Biochemist: The site includes an isoleucine at the very end of the target's chain. The target is a GreA/GreB C-terminal domain-containing protein from Flavobacteriales, of the transcription elongation factor family, and the binder is a nanobody.

The target sequence is MKNLKPIILLSEYQELRDLIKRNPNESKQLSEELDRAIVIKEEELNKKIIRVGSEVEFEVVKTKTKMKIQLVLPEESNLKAQKVSIFAPLGTALIGFSENDEVEWDMPGGKMLLKILKVSNEHLEI

The starting nanobody, numbered sequentially rather than by an antibody scheme, is QVQLQESGGGLVQSGGSLRLSCAASRNIISFEAVGWYRQAPGNQRELVASITTDGSTKYVDSVKGRFTISRDIAENTVYLQMNSLNPEDTAVYYCKGLEKIGLIYNDYWGKGTQVTVSS

The predicted pose of the binder on its target:
């Protein structure tokens, strides 16, 4: 059971819902995550969260394997460049979470637990 | 192609004033925010002041009451008025513009202008 809820900025929530509406077949997992999300205003945010454009370093808890990706829109996806779509299961698992959070990544072979090590939003902020 | 050009830096005595300008190659209202950063040798770049599209401003504590960020929309220019300067304000000052298009953010940086405050 997932106890941790993603935190989504109000200013981005509607944009994400519009994207889901335009891509209903590819966005079911993301839609489910947004249904349970905590939506807040930017001025109320007190920690760095993973958003579209965030650079994320995380660790697979079981294997201690470290990975680094950038979360991107579907049309920007490029696995060779480590750009992961928000529609992909990994992207959906990460969006809205913060450093030191543990999240579940749903894979065909089972669920994997990820620990978020570092989030960089430098290019998304003033 | 978006370009930001800083000017107005120089050498000034402690207690003096300078006004920095950041001229943009496009309408500055199209930026969600414009900010001034500074970087002294050996330090990380730090945000000094910012102004959002709606005109709201923010300042780092060390410059409150001394620095004022402002803009002239008609001139596509953002200003940083720096009063009561002290040697600790010595740094390269950079202008940063933040553009938001839907869910995508693009940041743009000027090349910087040197401010040196002598004792």
């Amino acid at each position: 059971m997932k106890n941790l809820k993603p935190i989504i900025l109000l200013s981005e929530y509607q944009e994400l819902r519009d994207l889901i509406k335009r891509n209903p077949n590819e966005s079911k997992q993301l839609s489910e995550e947004l249904d349970r999300a905590i939506v807040i205003k930017e001025e109320e945010l007190n920690k760095k969260i993973i958003r579209v454009g965030s650079e994320v370093e995380f660790e697979v808890v079981k294997t201690k394997t470290k990975m680094k990706i950038q979360l991107v829109l579907p049309e920007e996806s490029n696995l060779k460049a480590q750009k992961v779509s928000i529609f992909a299961p990994l992207g959906t698992a990460l969006i809205g979470f913060s450093e030191n959070d543990e999240v579940e990544w749903d894979m065909p072979g089972g669920k994997m637990l990820l620990k978020i090590l570092k989030v960089s939003n430098e290019h998304l902020e003033i | 192609q978006v370009q930001l050009q800083e000017s107005g830096g120089g050498l000034v005595q402690s207690g003096g004033s300078l006004r920095l300008s950041c001229a943009a190659s496009r309408n500055i209202i199209s930026f969600e925010a414009v900010g001034w950063y500074r970087q002294a040798p050996g330090n990380q770049r730090e945000l000094v002041a910012s102004i959002t599209t709606d005109g709201s401003t923010k300042y780092v504590d060390s410059v409150k009451g001394r620095f004022t960020i402002s803009r002239d929309i008609a001139e596509n220019t953002v200003y940083l008025q720096m009063n009561s300067l002290n040697p600790e304000d010595t740094a390269v000052y950079y202008c940063k513009g933040l553009e938001k298009i839907g869910l995508i953010y693009n940041d743009y940086w000027g090349k910087g202008t040197q401010v040196t405050v002598s004792s």

How do they meet?

Structural biologist: Every structure and outcome here is computed, and none comes from an assay. That terminal residue, Ile126, lies against the nanobody's Ala33, Tyr37, Ser50, Lys96 and Leu98. CDR3 also reaches a patch containing the target's Leu16, Val52 and Leu73, bordered by glutamates.

Biochemist: With that nanobody as the baseline, what does p.Leu98Arg do?

Structural biologist: It is expected to reduce affinity sharply. Leu98, in CDR3, rests against the target's Leu124, Glu125 and Ile126, whereas the mutant has no reliable binding pose. Arginine's length and charge probably suit that largely nonpolar contact poorly, despite the glutamate.

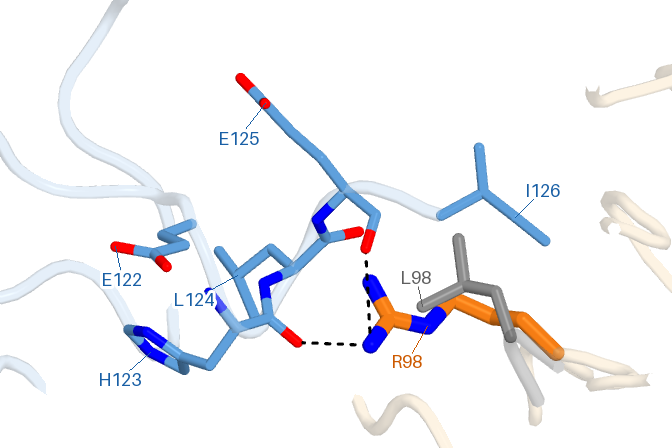
The p.Leu98Arg edit beside target residues Glu122 to Ile126, with the old side chain gray, the new one orange and the target's residues blue. These views use one predicted model apiece and draw its polar contacts as dashes; the text follows the consensus of the predictions, so the two can differ.

Biochemist: What about p.Leu103Asn, also in CDR3?

Structural biologist: A large reduction in affinity is expected. Leu103 nestles among the target's Glu12, Glu15, Leu16, Val52 and Leu73. Asparagine yields no convincing complex, plausibly because a polar amide is a poor partner for those aliphatic side chains.

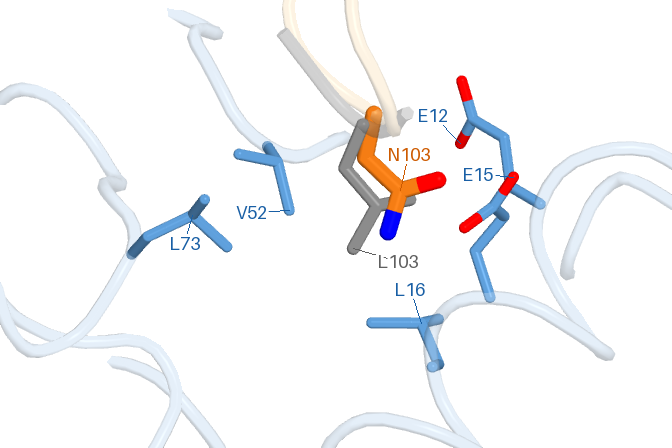
The p.Leu103Asn edit, overlaid on the baseline pose near target Leu16, Val52 and Leu73.

Biochemist: And p.Leu103Tyr?

Structural biologist: This too is expected to reduce affinity greatly, and the pose becomes uncertain. Tyrosine offers plenty of nonpolar surface, but its rigid ring may be too large for the space leucine fills.

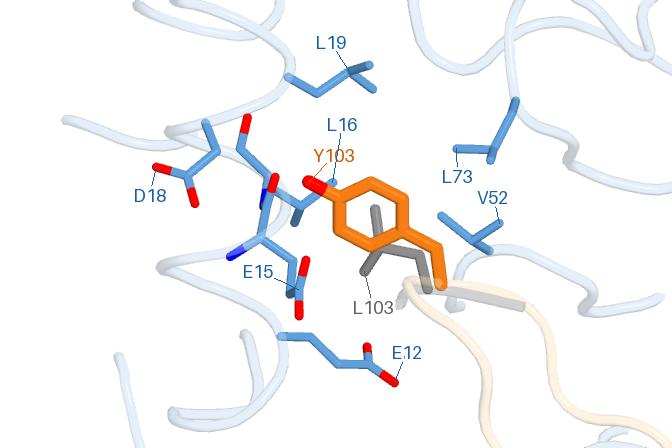
The p.Leu103Tyr edit, overlaid on the baseline pose near target Leu16, Leu19, Val52 and Leu73.

Biochemist: How does p.Lys100Tyr fare?

Structural biologist: Predicted affinity falls steeply. Lys100, in CDR3, only grazes the target's Ser11, yet the mutant cannot be placed with confidence. So light a contact doesn't explain the loss, though removing a positive charge near an acidic surface might contribute.

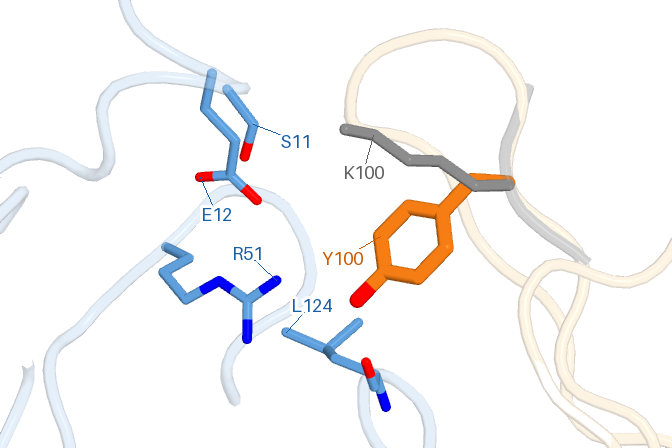
The p.Lys100Tyr edit, overlaid on the baseline pose near target Ser11, Glu12, Arg51 and Leu124.

Biochemist: What happens with p.Ser50Lys in CDR2?

Structural biologist: Affinity is expected to stay about the same. Lysine leans on the target's Ile126 as serine does, and the nanobody's Tyr105 gains a hydrogen bond to target Glu12 without evident benefit. The baseline keeps serine.

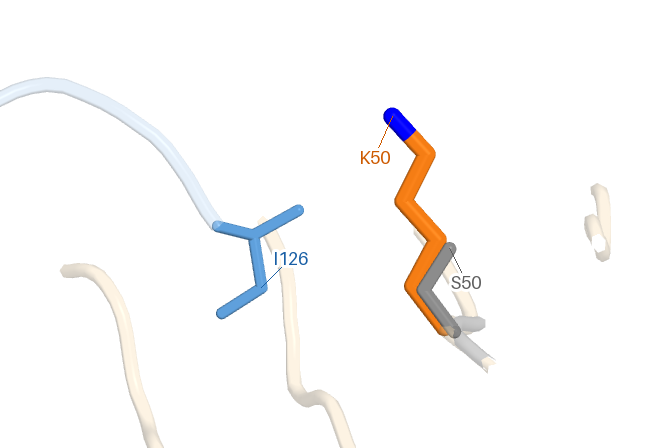
The p.Ser50Lys edit beside target Ile126.

Biochemist: What does p.Leu98Thr give?

Structural biologist: An expected reduction in affinity, and a large one. No dependable pose emerges. Threonine is shorter and more polar than leucine, so it probably cannot cover the target's Leu124 and Ile126 as well.

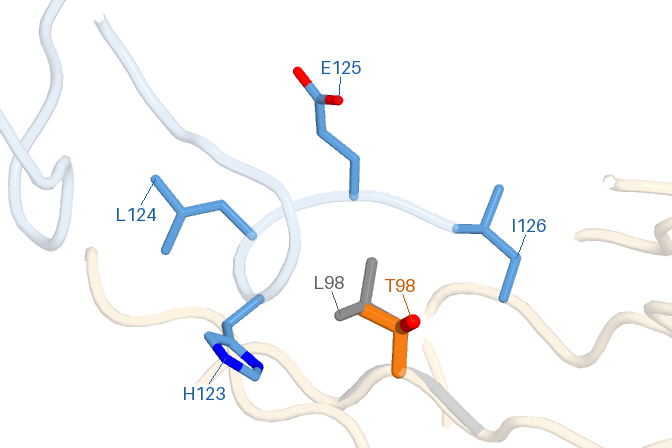
The p.Leu98Thr edit, overlaid on the baseline pose near target residues His123 to Ile126.

Biochemist: And p.Thr53Arg, in CDR2?

Structural biologist: That is expected to enhance affinity, and the mutant becomes the baseline. Neither threonine nor arginine touches the target consistently. The hydrogen bond from nanobody Tyr105 to target Glu12 appears, but it also appears with p.Ser50Lys, so the contacts leave the gain unexplained. Long-range attraction to the acidic site is one possibility.

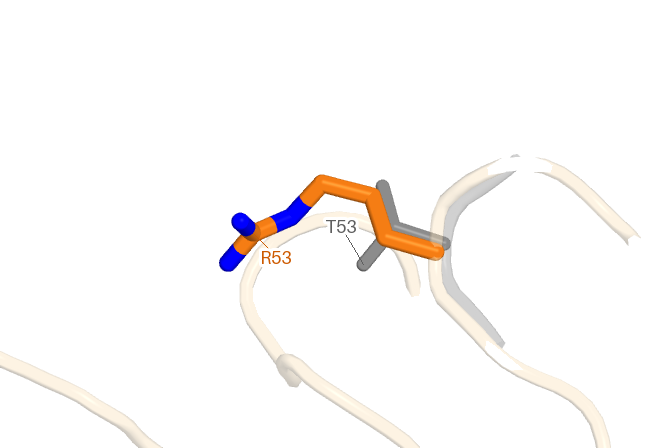
The p.Thr53Arg edit, with no target residue close enough to be drawn.

Biochemist: With Arg53 in place, what about p.Lys100Thr?

Structural biologist: Affinity is expected to drop heavily, and the pose is unresolved. Threonine and tyrosine differ greatly in size but both lack lysine's charge and flexible reach. These may matter more than its glancing contact with target Ser11.

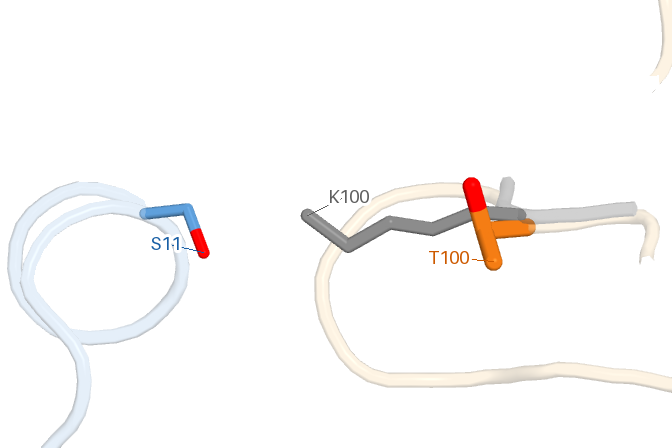
The p.Lys100Thr edit, overlaid on the baseline pose near target Ser11.

Biochemist: How about p.Leu103Ile?

Structural biologist: The edit is expected to reduce affinity severely, leaving no trustworthy pose. Isoleucine is as large and hydrophobic as leucine but branches closer to the backbone. That suggests shape matters against the target's Leu16, Val52 and Leu73.

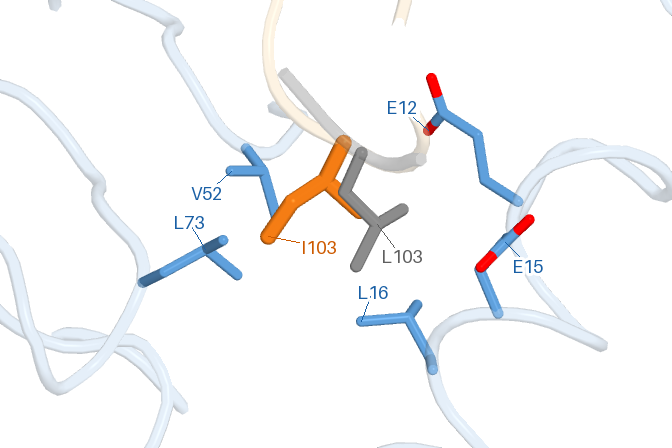
The p.Leu103Ile edit, overlaid on the baseline pose near target Leu16, Val52 and Leu73.

Biochemist: What does p.Glu32Lys do in CDR1?

Structural biologist: Here the expectation is enhanced affinity. The nanobody's Glu32 sits close to the target's Glu42, pairing two negative charges, while lysine forms a salt bridge with it. Turning repulsion into attraction is the likely cause. Lys32 joins Arg53 in the baseline.

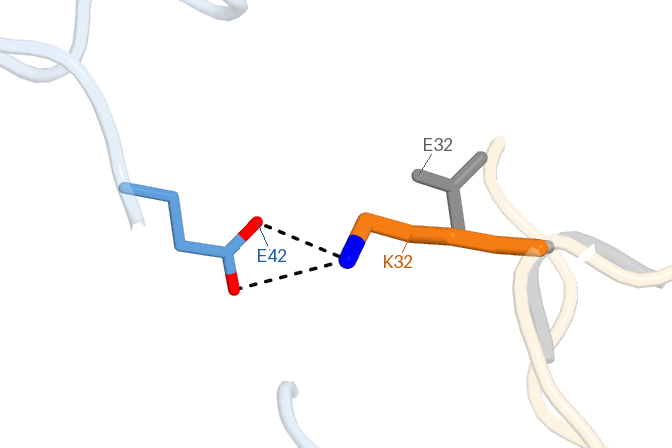
The p.Glu32Lys edit beside target Glu42.

Biochemist: And p.Gly102Thr in CDR3?

Structural biologist: It is expected to reduce affinity. Glycine just brushes the target's Glu15, whereas threonine presses against it, and nanobody Lys100 gains a hydrogen bond to target Ser11. The added contacts don't account for a loss. Perhaps the loop needs glycine's backbone freedom.

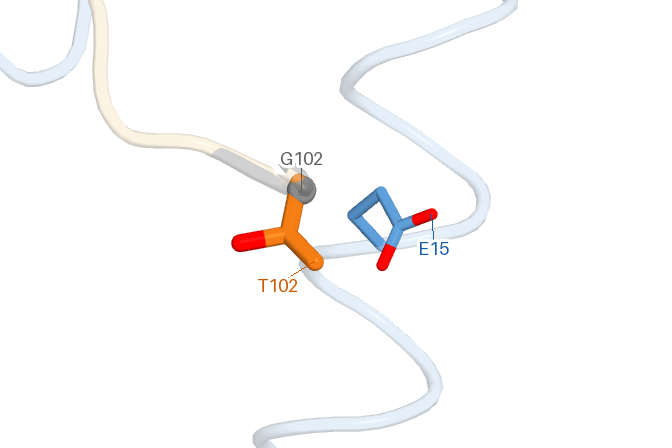
The p.Gly102Thr edit beside target Glu15.

Biochemist: What comes of p.Ala33Tyr?

Structural biologist: Much weaker binding is predicted. Ala33, in CDR1, sets its methyl group against the target's Ile126. With tyrosine there is no credible pose, presumably because the ring takes up room the target's tail needs.

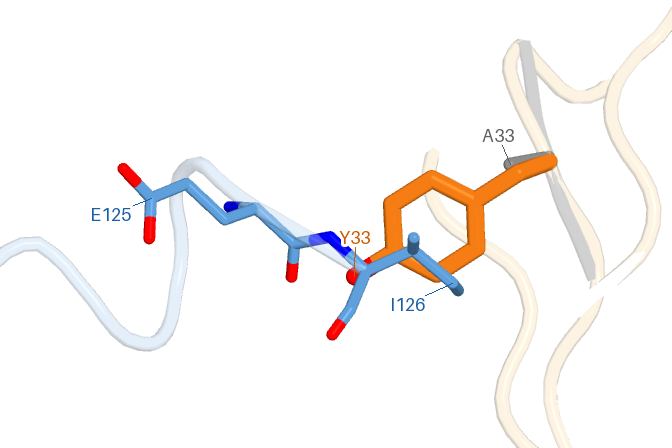
The p.Ala33Tyr edit, overlaid on the baseline pose near target Glu125 and Ile126.

Biochemist: What about p.Leu103Ile now that the baseline carries Lys32?

Structural biologist: Reduced affinity is again expected, though by less. This mutant has a pose, with isoleucine touching the same target residues as leucine. However, it loses the salt bridge from nanobody Lys32 to target Glu42 and the hydrogen bond from nanobody Tyr105 to target Glu12. The altered branching may shift how the whole nanobody sits.

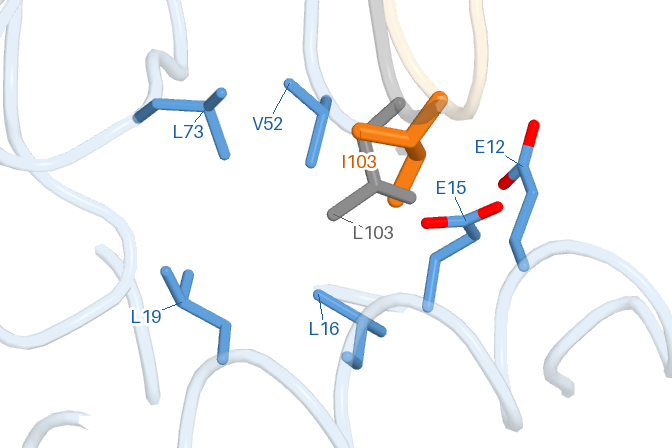
The p.Leu103Ile edit among target Glu12, Glu15, Leu16, Leu19, Val52 and Leu73.

Biochemist: How does p.Ile29Leu compare?

Structural biologist: Expected affinity is essentially unchanged. Neither side chain makes a lasting target contact at this CDR1 position, which probably explains the tolerance. The baseline retains isoleucine.

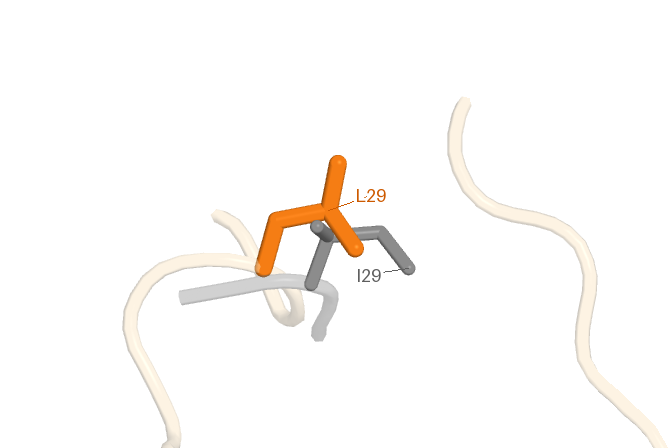
The p.Ile29Leu edit, with no target residue near enough to be shown.

Biochemist: And p.Tyr105Lys in CDR3?

Structural biologist: That is expected to reduce affinity drastically. Tyr105 hydrogen-bonds to the target's Glu12 and Arg51 and lies against its Glu12 and Leu124. The mutant finds no settled pose. Lysine could attract the glutamate, but it lacks the ring and may repel the arginine.

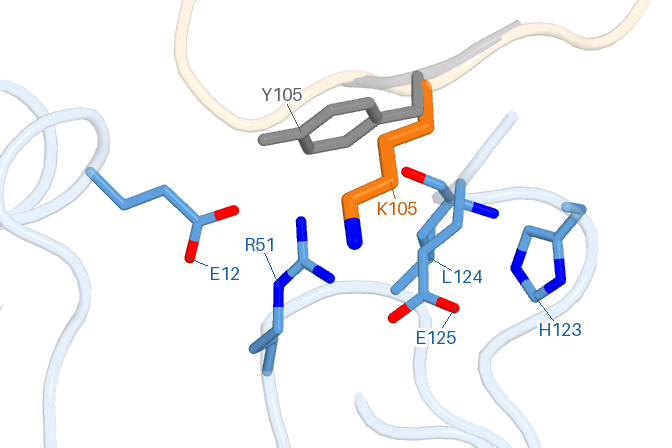
The p.Tyr105Lys edit, overlaid on the baseline pose near target Glu12, Arg51 and Leu124.

Biochemist: What does p.Leu98Met do?

Structural biologist: A major loss of affinity is predicted, again without a reliable pose. Methionine is hydrophobic but unbranched and flexible. Together with the arginine and threonine mutants, this suggests that the target's Leu124, Glu125 and Ile126 favor leucine's particular shape.

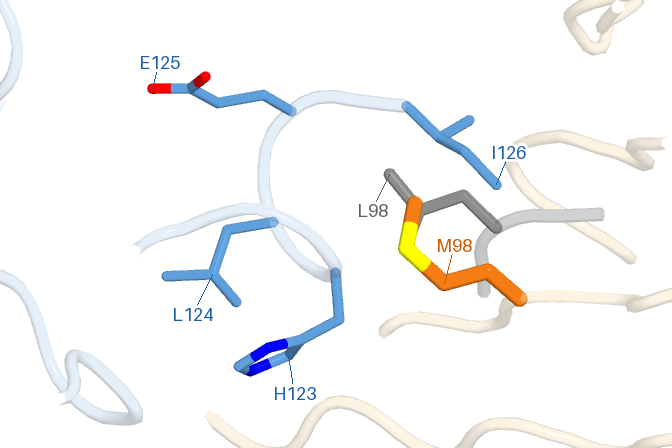
The p.Leu98Met edit beside target residues His123 to Ile126.

Biochemist: Which design comes out best overall?

Structural biologist: The one carrying p.Thr53Arg and p.Glu32Lys. It is expected to bind far more strongly than the starting nanobody, and its interface is predicted with confidence.

Its sequence is QVQLQESGGGLVQSGGSLRLSCAASRNIISFKAVGWYRQAPGNQRELVASITRDGSTKYVDSVKGRFTISRDIAENTVYLQMNSLNPEDTAVYYCKGLEKIGLIYNDYWGKGTQVTVSS

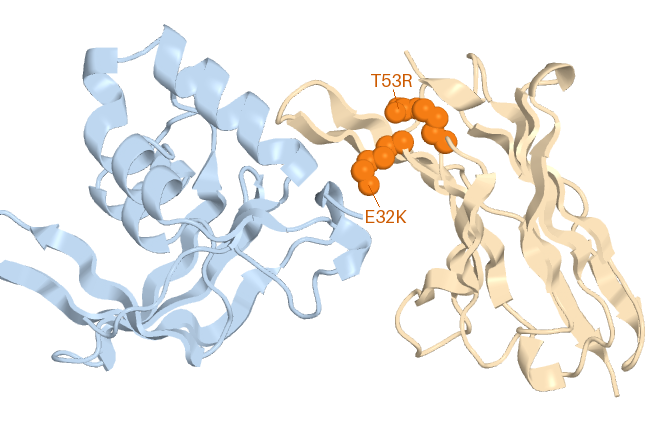
The whole final complex, with the target pale blue, the nanobody pale orange and the side chains that differ from the start as orange spheres.

Biochemist: So what does this target want from a binder?

Structural biologist: The predictions favor close-fitting leucines at two nanobody positions: Leu98 against the target's tail, and Leu103 against its Leu16, Val52 and Leu73. They also favor a small Ala33 beside target Ile126, and Tyr105 linking target Glu12, Arg51 and Leu124.

Other nanobody contacts are untested by edits. Lys96 hydrogen-bonds to the backbone of target Glu122 and Glu125, framework Leu47 meets target Ile126, Ile104 meets target Leu73, and Asp107 meets target His123.

Positive charge is favored on the nanobody at Lys32, opposite target Glu42, and less explicably at Arg53 and Lys100. It brings no predicted gain at position 50 and a large loss at 98 or 105. The predictions argue against an acid facing target Glu42, a bulky ring at 33, threonine in place of Gly102, and even conservative substitutes for the two leucines.